# Side-chain choices in a minibinder for a Corynebacterium DUF4259 protein

A tryptophan on a loop of the target, a DUF4259 domain-containing protein from Corynebacterium, meets two helices of a 63-residue minibinder at once. All structures and changes in binding described here are computed predictions, not measurements.

Target sequence: MVAWLARRSGNAVELSRAFVELGLEELGGNYTDTELPQGDAFLIAAALAAVAAQAKKNKGTVNLAEWGERGEVALGRDVPRLTQLATAMKYFALAPEDHRVSQRWDEDTLTALADEAESLRGELD

Starting binder: MSKKERAQAKLAEIKRLMDAVLEKDPGAEPFDYEALAIFFFRPAEKGNEEALDIIIENLKGQL

This is the structural model for those sequences.
């Protein structure tokens, strides 16, 4: 995903286009049990949520240097997609064990990820 | 080192451990670990060393 954003450095990125190109749009907010070509659907949604929260904090832009890439992208406001991302974070925070990605992580790690997902949900609202 | 500097060092350790897991495990997906690195940036920015330590121990267990 960071490389996908880096290719669009200097441009505005629309969440609606990102959802389509990354495969999230067809899932309609149900990310718990799907592997997409780019990776686990929940992890893609979580990464977009983190990027969107940074953009909100930083006047609509995301600086990629924190993830080892060069450039900056502008992220347009898209209330329906932000709501889908916030809802996805809420569902993970409530029931991380229902997500396929949970099979990689022990209970302590899932608790830490759930706490961060709840924090992220709050920042997107 | 400050609390934030220690947390950033732990994020760097997490990224190294993810690279090691990807190298060892042919079933691991690079994009999944890249996405997790983005997600873990937030506890590191807040200086939340405890969350990062939990994640470090889990990744070490995958090696």
């Amino acid at each position: 995903m960071v490389a996908w954003l880096a290719r669009r450095s200097g441009n505005a990125v629309e969440l609606s286009r990102a959802f389509v190109e990354l495969g999230l749009e067809e899932l309609g907010g149900n990310y718990t049990d799907t592997e997409l070509p780019q990776g686990d659907a929940f992890l893609i949604a979580a990464a977009l949520a983190a990027v969107a929260a940074q953009a909100k904090k930083n006047k609509g832009t995301v600086n990629l240097a924190e993830w080892g890439e060069r450039g900056e992208v502008a992220l347009g406001r898209d209330v329906p997609r932000l709501t889908q991302l916030a809802t996805a974070m809420k569902y993970f925070a409530l029931a991380p064990e229902d997500h396929r990605v949970s099979q990689r992580w022990d209970e302590d790690t899932l608790t830490a990820l759930a706490d961060e997902a709840e924090s992220l949900r709050g920042e997107l609202d | 080192m400050s609390k934030k500097e220690r947390a950033q060092a732990k994020l760097a350790e997490i990224k190294r451990l993810m690279d090691a897991v990807l190298e060892k495990d042919p079933g691991a997906e690079p994009f999944d670990y890249e996405a997790l690195a983005i997600f873990f940036f937030r506890p590191a920015e807040k200086g939340n060393e405890e969350a990062l330590d939990i994640i470090i121990e889990n990744l070490k267990g995958q090696l």

That tryptophan is Trp105. The target site also includes Trp67, nonpolar helix residues such as Leu43, Ala47, Leu113 and Leu120, and the acidic Glu35, Glu66, Glu116 and Glu123. The binder's second helix supplies most of the contacts. Each variant is made from the best design so far and compared with it, and its substitutions are carried forward only if it ranks higher.

## 1. F39D

Binder Phe39, on the second helix, lies against target Ala46, Leu113, Glu116, Ala117 and Leu120. With aspartate in its place, the variant is predicted to bind more weakly.

No reliable pose emerges, so the new contacts are unknown. A short, charged side chain is probably a poor match for mostly nonpolar surroundings, especially beside a glutamate.

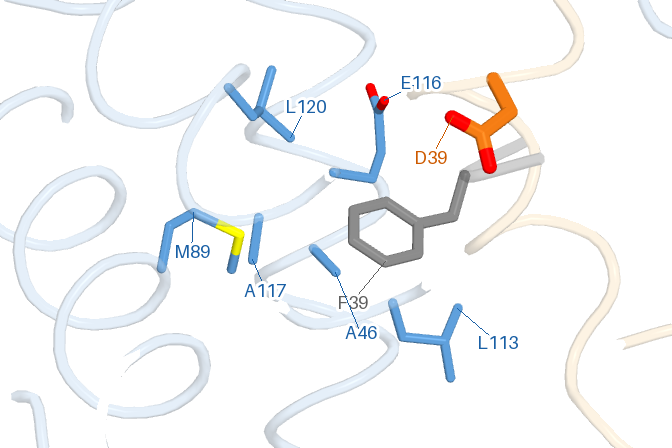
F39D is laid onto the earlier pose, with the old side chain gray, the new one orange, and target residues including Ala46, Leu113 and Leu120 blue. In every panel, a dashed line is a polar contact in that particular model; the text follows the consensus of the predictions, so the two can differ.

## 2. E29N and A35N

Binder Glu29 sits in a loop near the like charge of target Glu35, while Ala35, on the second helix, touches target Leu43. Predicted affinity rises sharply, and both substitutions are kept.

Asn29 only grazes the target. Asn35 retains Leu43, reaches Ala47 and hydrogen-bonds to the target backbone at Gln38. Binder Lys4 and Leu11 also gain contacts with target Glu66 and Trp67, respectively. Reduced repulsion and the new hydrogen bond may both help, but their effects cannot be separated.

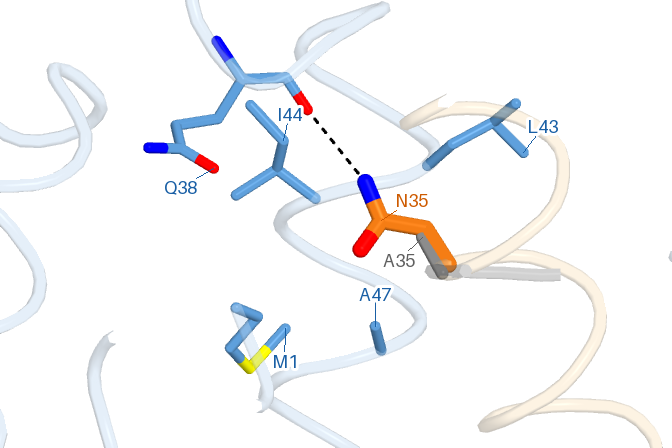
A35N is shown with target Met1, Gln38, Leu43, Ile44 and Ala47.

## 3. F40E

Binder Phe40 rests on target Ala112 and Leu113. The glutamate variant ranks lower.

Glu40 keeps Leu113 but loses Ala112. A carboxylate is costly to withdraw from water, and it likely covers this nonpolar patch less well than a ring does.

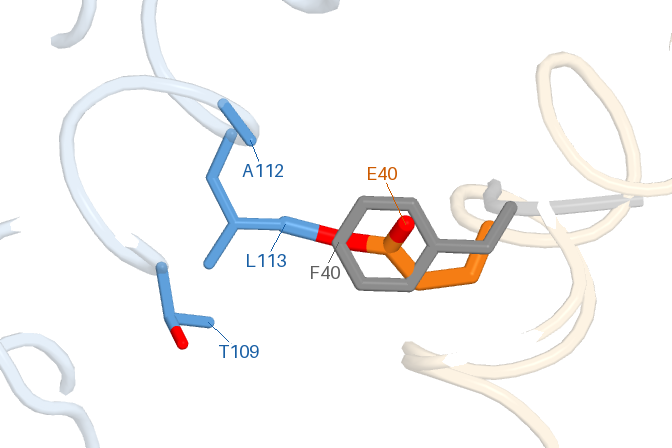
F40E is shown beside target Thr109, Ala112 and Leu113.

## 4. I38T and E45G

On the binder's second helix, Ile38 sits among target Val2, Ala47 and Trp67, and Glu45 lies near the like charge of target Glu66. Predicted binding is much weaker.

Thr38 keeps the same neighbours, while Gly45 has no lasting contact. Threonine offers less nonpolar surface and glycine tends to destabilize helices, so either could outweigh any relief from repulsion.

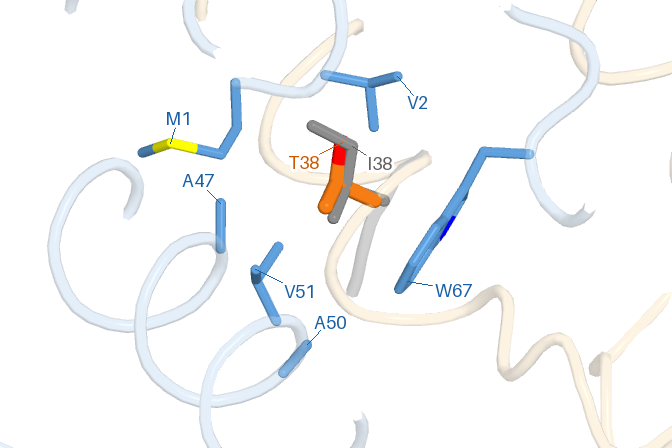
I38T is shown among target residues including Val2, Ala47 and Trp67.

## 5. E34W and L36W

Binder Glu34 hydrogen-bonds to the backbone of target Met1 and touches Val2, while binder Leu36 meets target Leu43, Trp105 and Leu113. The pair of tryptophans comes out behind in the prediction.

Trp36 keeps the leucine's partners and adds target Val101, but Trp34 merely brushes target Trp67. The lost hydrogen bond may be responsible, as may the added bulk or the loss of the contacts made by binder Lys4 and Leu11.

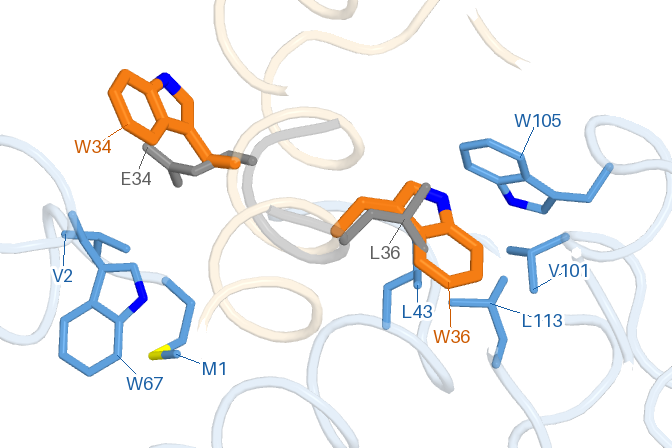
E34W and L36W are shown with target residues including Met1, Leu43, Trp67 and Trp105.

## 6. F40Q and P43N

Binder Phe40 covers target Ala112 and Leu113, and Pro43, a turn further along, touches target Glu116. Predicted affinity falls steeply.

Gln40 retains only Leu113, and Asn43 stays against Glu116. As with F40E, losing the ring probably costs nonpolar contact, though the asparagine may add to the penalty.

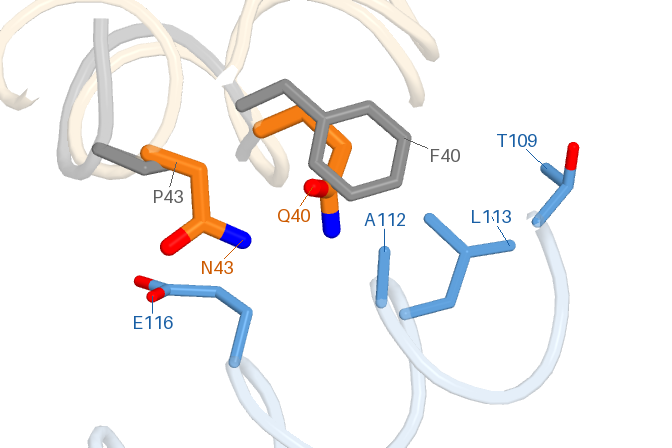
F40Q and P43N are shown with target Thr109, Ala112, Leu113 and Glu116.

## 7. K15F and N29Y

Lys15, on the binder's first helix, forms a salt bridge with target Glu69 and a hydrogen bond to the backbone of Trp67. Binder Asn29 skims target Glu35, Pro37 and Gly39. This variant ranks far lower.

The binder shifts position, with Tyr29 against target Trp105 and Phe15 lacking a consistent partner. Losing the lysine may release an anchor, or the tyrosine may favor a poorer arrangement.

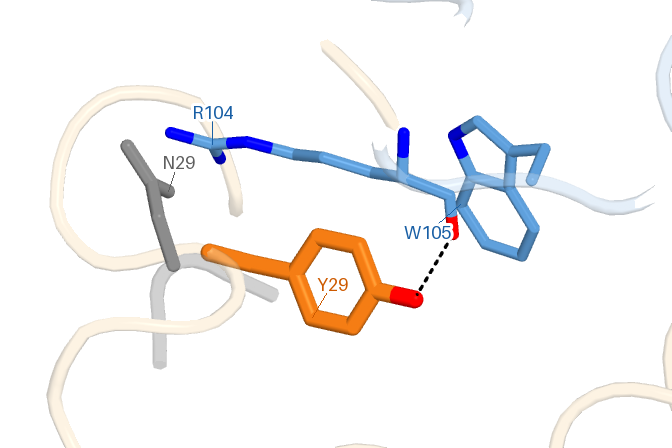
N29Y is shown near target Arg104 and Trp105, with the old binder laid onto the new pose.

## 8. F41S

Binder Phe41 leans on the target loop at Glu66 and Trp67. The serine variant is predicted to bind more tightly, so F41S joins E29N and A35N.

Ser41 hydrogen-bonds to Trp67. Binder Lys46 gains salt bridges with target Glu116 and Glu123 and a hydrogen bond to Ser119, while binder Lys4 and Leu11 lose their contacts with the loop. The smaller side chain may let the helix settle toward those glutamates.

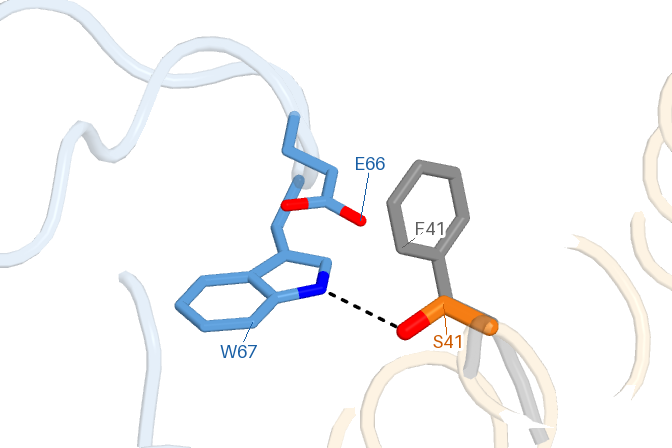
F41S is shown beside target Glu66 and Trp67.

## 9. F31M and N35F

In the best design so far, Phe31 touches target Gln38, and Asn35 touches target Leu43 and Ala47. Predicted binding is weaker with the two replaced.

Met31 keeps Gln38, and Phe35 adds target Met1, Gln38 and Ile44. These contacts do not explain the decline, although crowding by the new ring is possible.

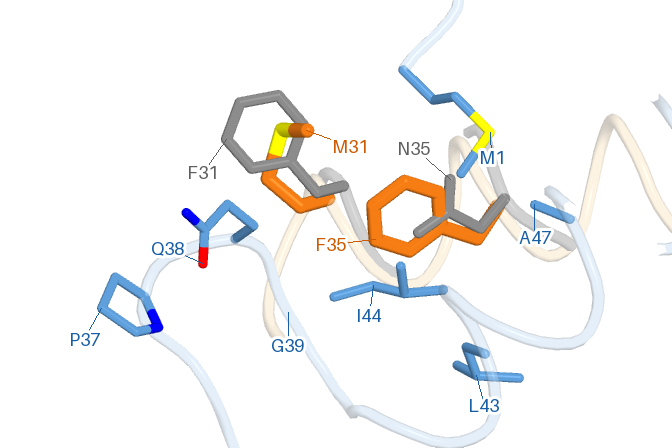
F31M and N35F are shown with target residues including Met1, Gln38, Leu43 and Ala47.

## 10. N29S and F39H

Binder Asn29 now hydrogen-bonds to target Glu35, and Phe39 still nestles among target Ala46, Leu113, Glu116, Ala117 and Leu120. Predicted affinity falls.

Ser29 makes no persistent contact, and His39 keeps only Glu116. Together with F39D, this suggests that position 39 needs a large nonpolar group, but the lost loop hydrogen bond may also count.

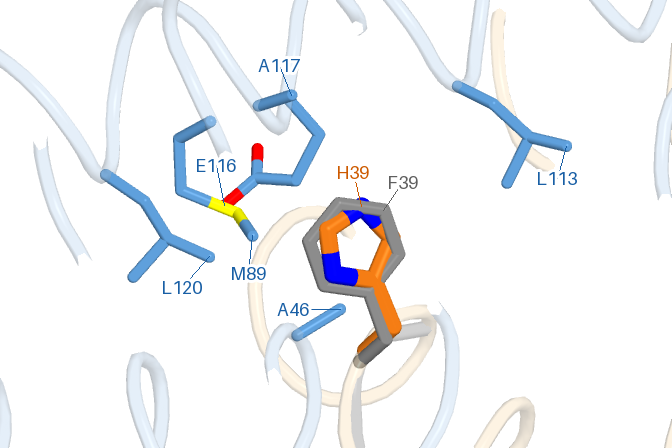
F39H is shown among target residues including Ala46, Leu113, Glu116 and Leu120.

## 11. I38W

Binder Ile38 contacts target Met1, Val2, Ala47 and Trp67. With tryptophan here, the design is predicted to bind much more weakly.

Trp38 additionally reaches target Leu5, Val51 and Val62, but binder Ser41 loses its hydrogen bond and binder Arg42 comes near the like charge of target Lys57. The ring probably overfills the space, so touching more residues need not mean a better fit.

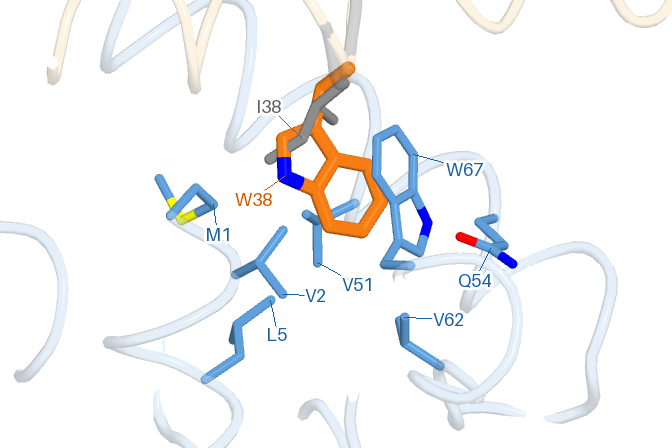
I38W is shown among target residues including Val2, Leu5, Val51, Val62 and Trp67.

## 12. D32W

Binder Asp32 lies near the like charge of target Glu35, but it also hydrogen-bonds to the backbone of Asp40, touches Leu43 and forms a salt bridge with Arg104. The variant comes out far behind in the prediction.

Trp32 spreads over target Gly39, Asp40, Leu43, Val101 and Arg104 and hydrogen-bonds to Glu35. That broader contact apparently cannot replace the aspartate's backbone bond and charge pairing.

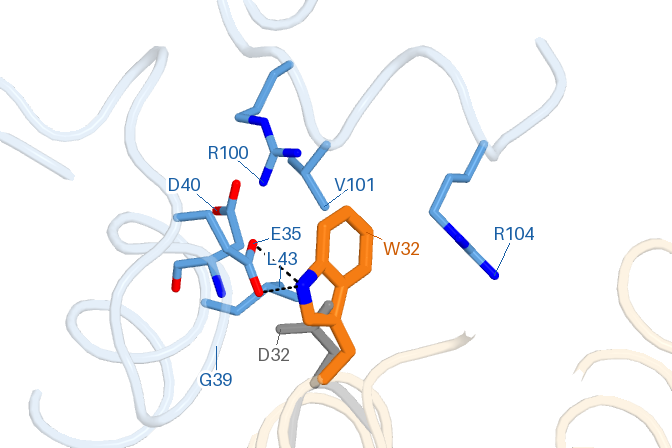
D32W is shown with target residues including Glu35, Asp40, Leu43 and Arg104.

## 13. E34I

Binder Glu34 hydrogen-bonds to the backbone of target Met1 and Val2. Isoleucine at this position ranks lower.

Ile34 loses both bonds and only grazes Val2. A carboxylate can accept hydrogen bonds from backbone NH groups at the start of a helix. Neither isoleucine nor the earlier tryptophan can, which may explain both results.

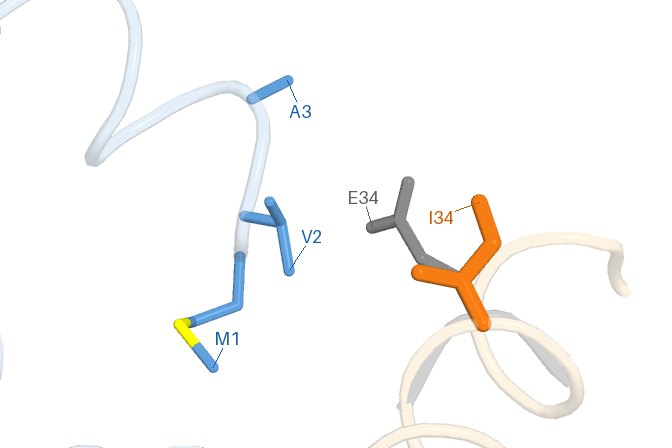
E34I is shown beside target Met1, Val2 and Ala3.

## 14. F31A and N58K

Binder Phe31 touches target Gln38. Asn58, on the binder's third helix, meets target Trp105 and Thr109 and hydrogen-bonds to Asp106. The variant is predicted to bind more weakly.

Ala31 still reaches Gln38, but Lys58 keeps only Trp105, which binder Leu59 no longer touches. Despite its opposite charge, the lysine forms no salt bridge with Asp106. A looser third helix is a plausible cause, though the missing ring may also matter.

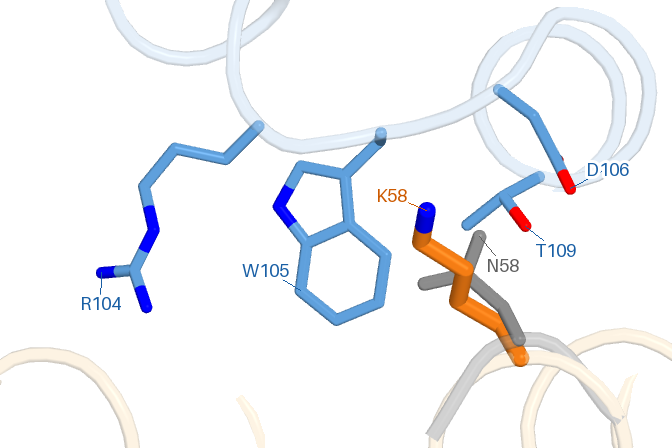
N58K is shown with target Arg104, Trp105, Asp106 and Thr109.

## 15. P43M

Binder Pro43 sits within the second helix, against target Glu116. Predicted affinity rises with methionine, and the substitution is carried forward.

Met43 reaches target Ala112 and Leu113, and binder Tyr33 gains contact with target Arg104 and Trp105. Binder Leu36 picks up Leu113 as Phe40 loses it, and Ser41 loses its hydrogen bond. Methionine probably suits this nonpolar patch, and it restores the backbone NH that proline lacks, which may steady the helix.

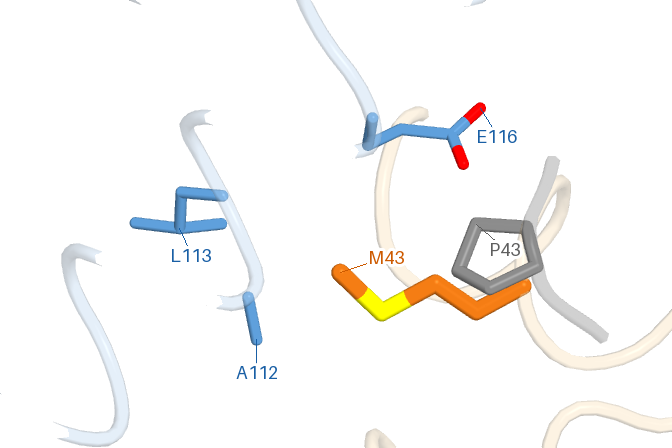
P43M is shown beside target Ala112, Leu113 and Glu116.

## 16. R42N and I55T

Binder Arg42 lies along target Leu120 and forms salt bridges with Glu116 and Glu123, while Ile55, on the third helix, touches target Thr109. Predicted binding is far weaker.

Asn42 offers only a hydrogen bond to Glu116, and Thr55 scarcely reaches Thr109. The lost salt bridges are a likely cause, although the threonine's share is unknown.

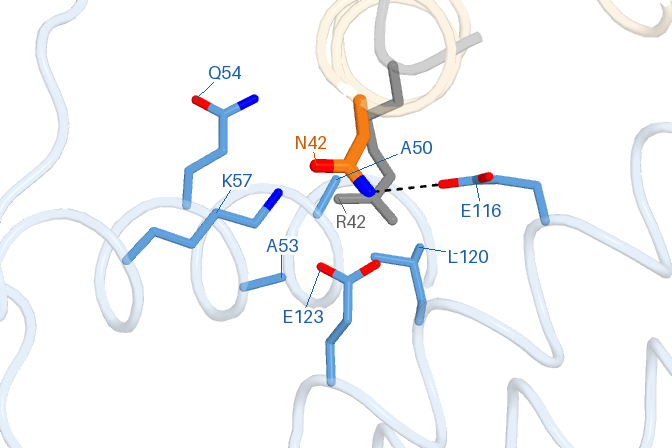
R42N is shown with target residues including Glu116, Leu120 and Glu123.

## The best design and what the target favors

The best design overall carries E29N, A35N, F41S and P43M. It ranks far higher than the start, and its interface is predicted with confidence.

Final binder: MSKKERAQAKLAEIKRLMDAVLEKDPGANPFDYENLAIFFSRMAEKGNEEALDIIIENLKGQL

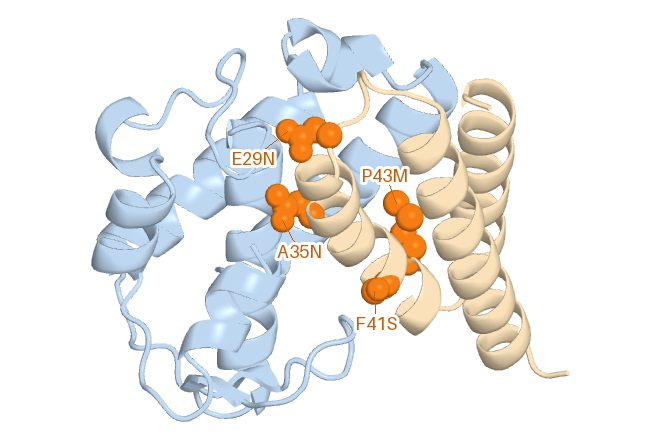
The final complex is shown with the target pale blue, the binder pale orange, and the side chains that differ from the start as orange spheres.

The predictions favor a second helix with a nonpolar centre. Binder Ile38 fits against target Val2, Ala47 and Trp67, binder Phe39 sits between target Leu113 and Leu120, and binder Met43 covers target Ala112 and Leu113. Phenylalanine is preferred to glutamate at position 40, although that comparison precedes P43M.

Around this centre, they favor specific polar partners on the binder: Asp32 and Glu34 for the target backbone, and probably Arg42 and Lys46 for target Glu116 and Glu123, and Asn58 for target Asp106. The asparagines at binder positions 29 and 35 are supported as a pair, and a small serine is preferred to phenylalanine at 41.

The changes to avoid, on these predictions, are polar or charged groups in the nonpolar centre, tryptophan at binder position 32 or 38, and trading backbone hydrogen bonds or salt bridges for bulk.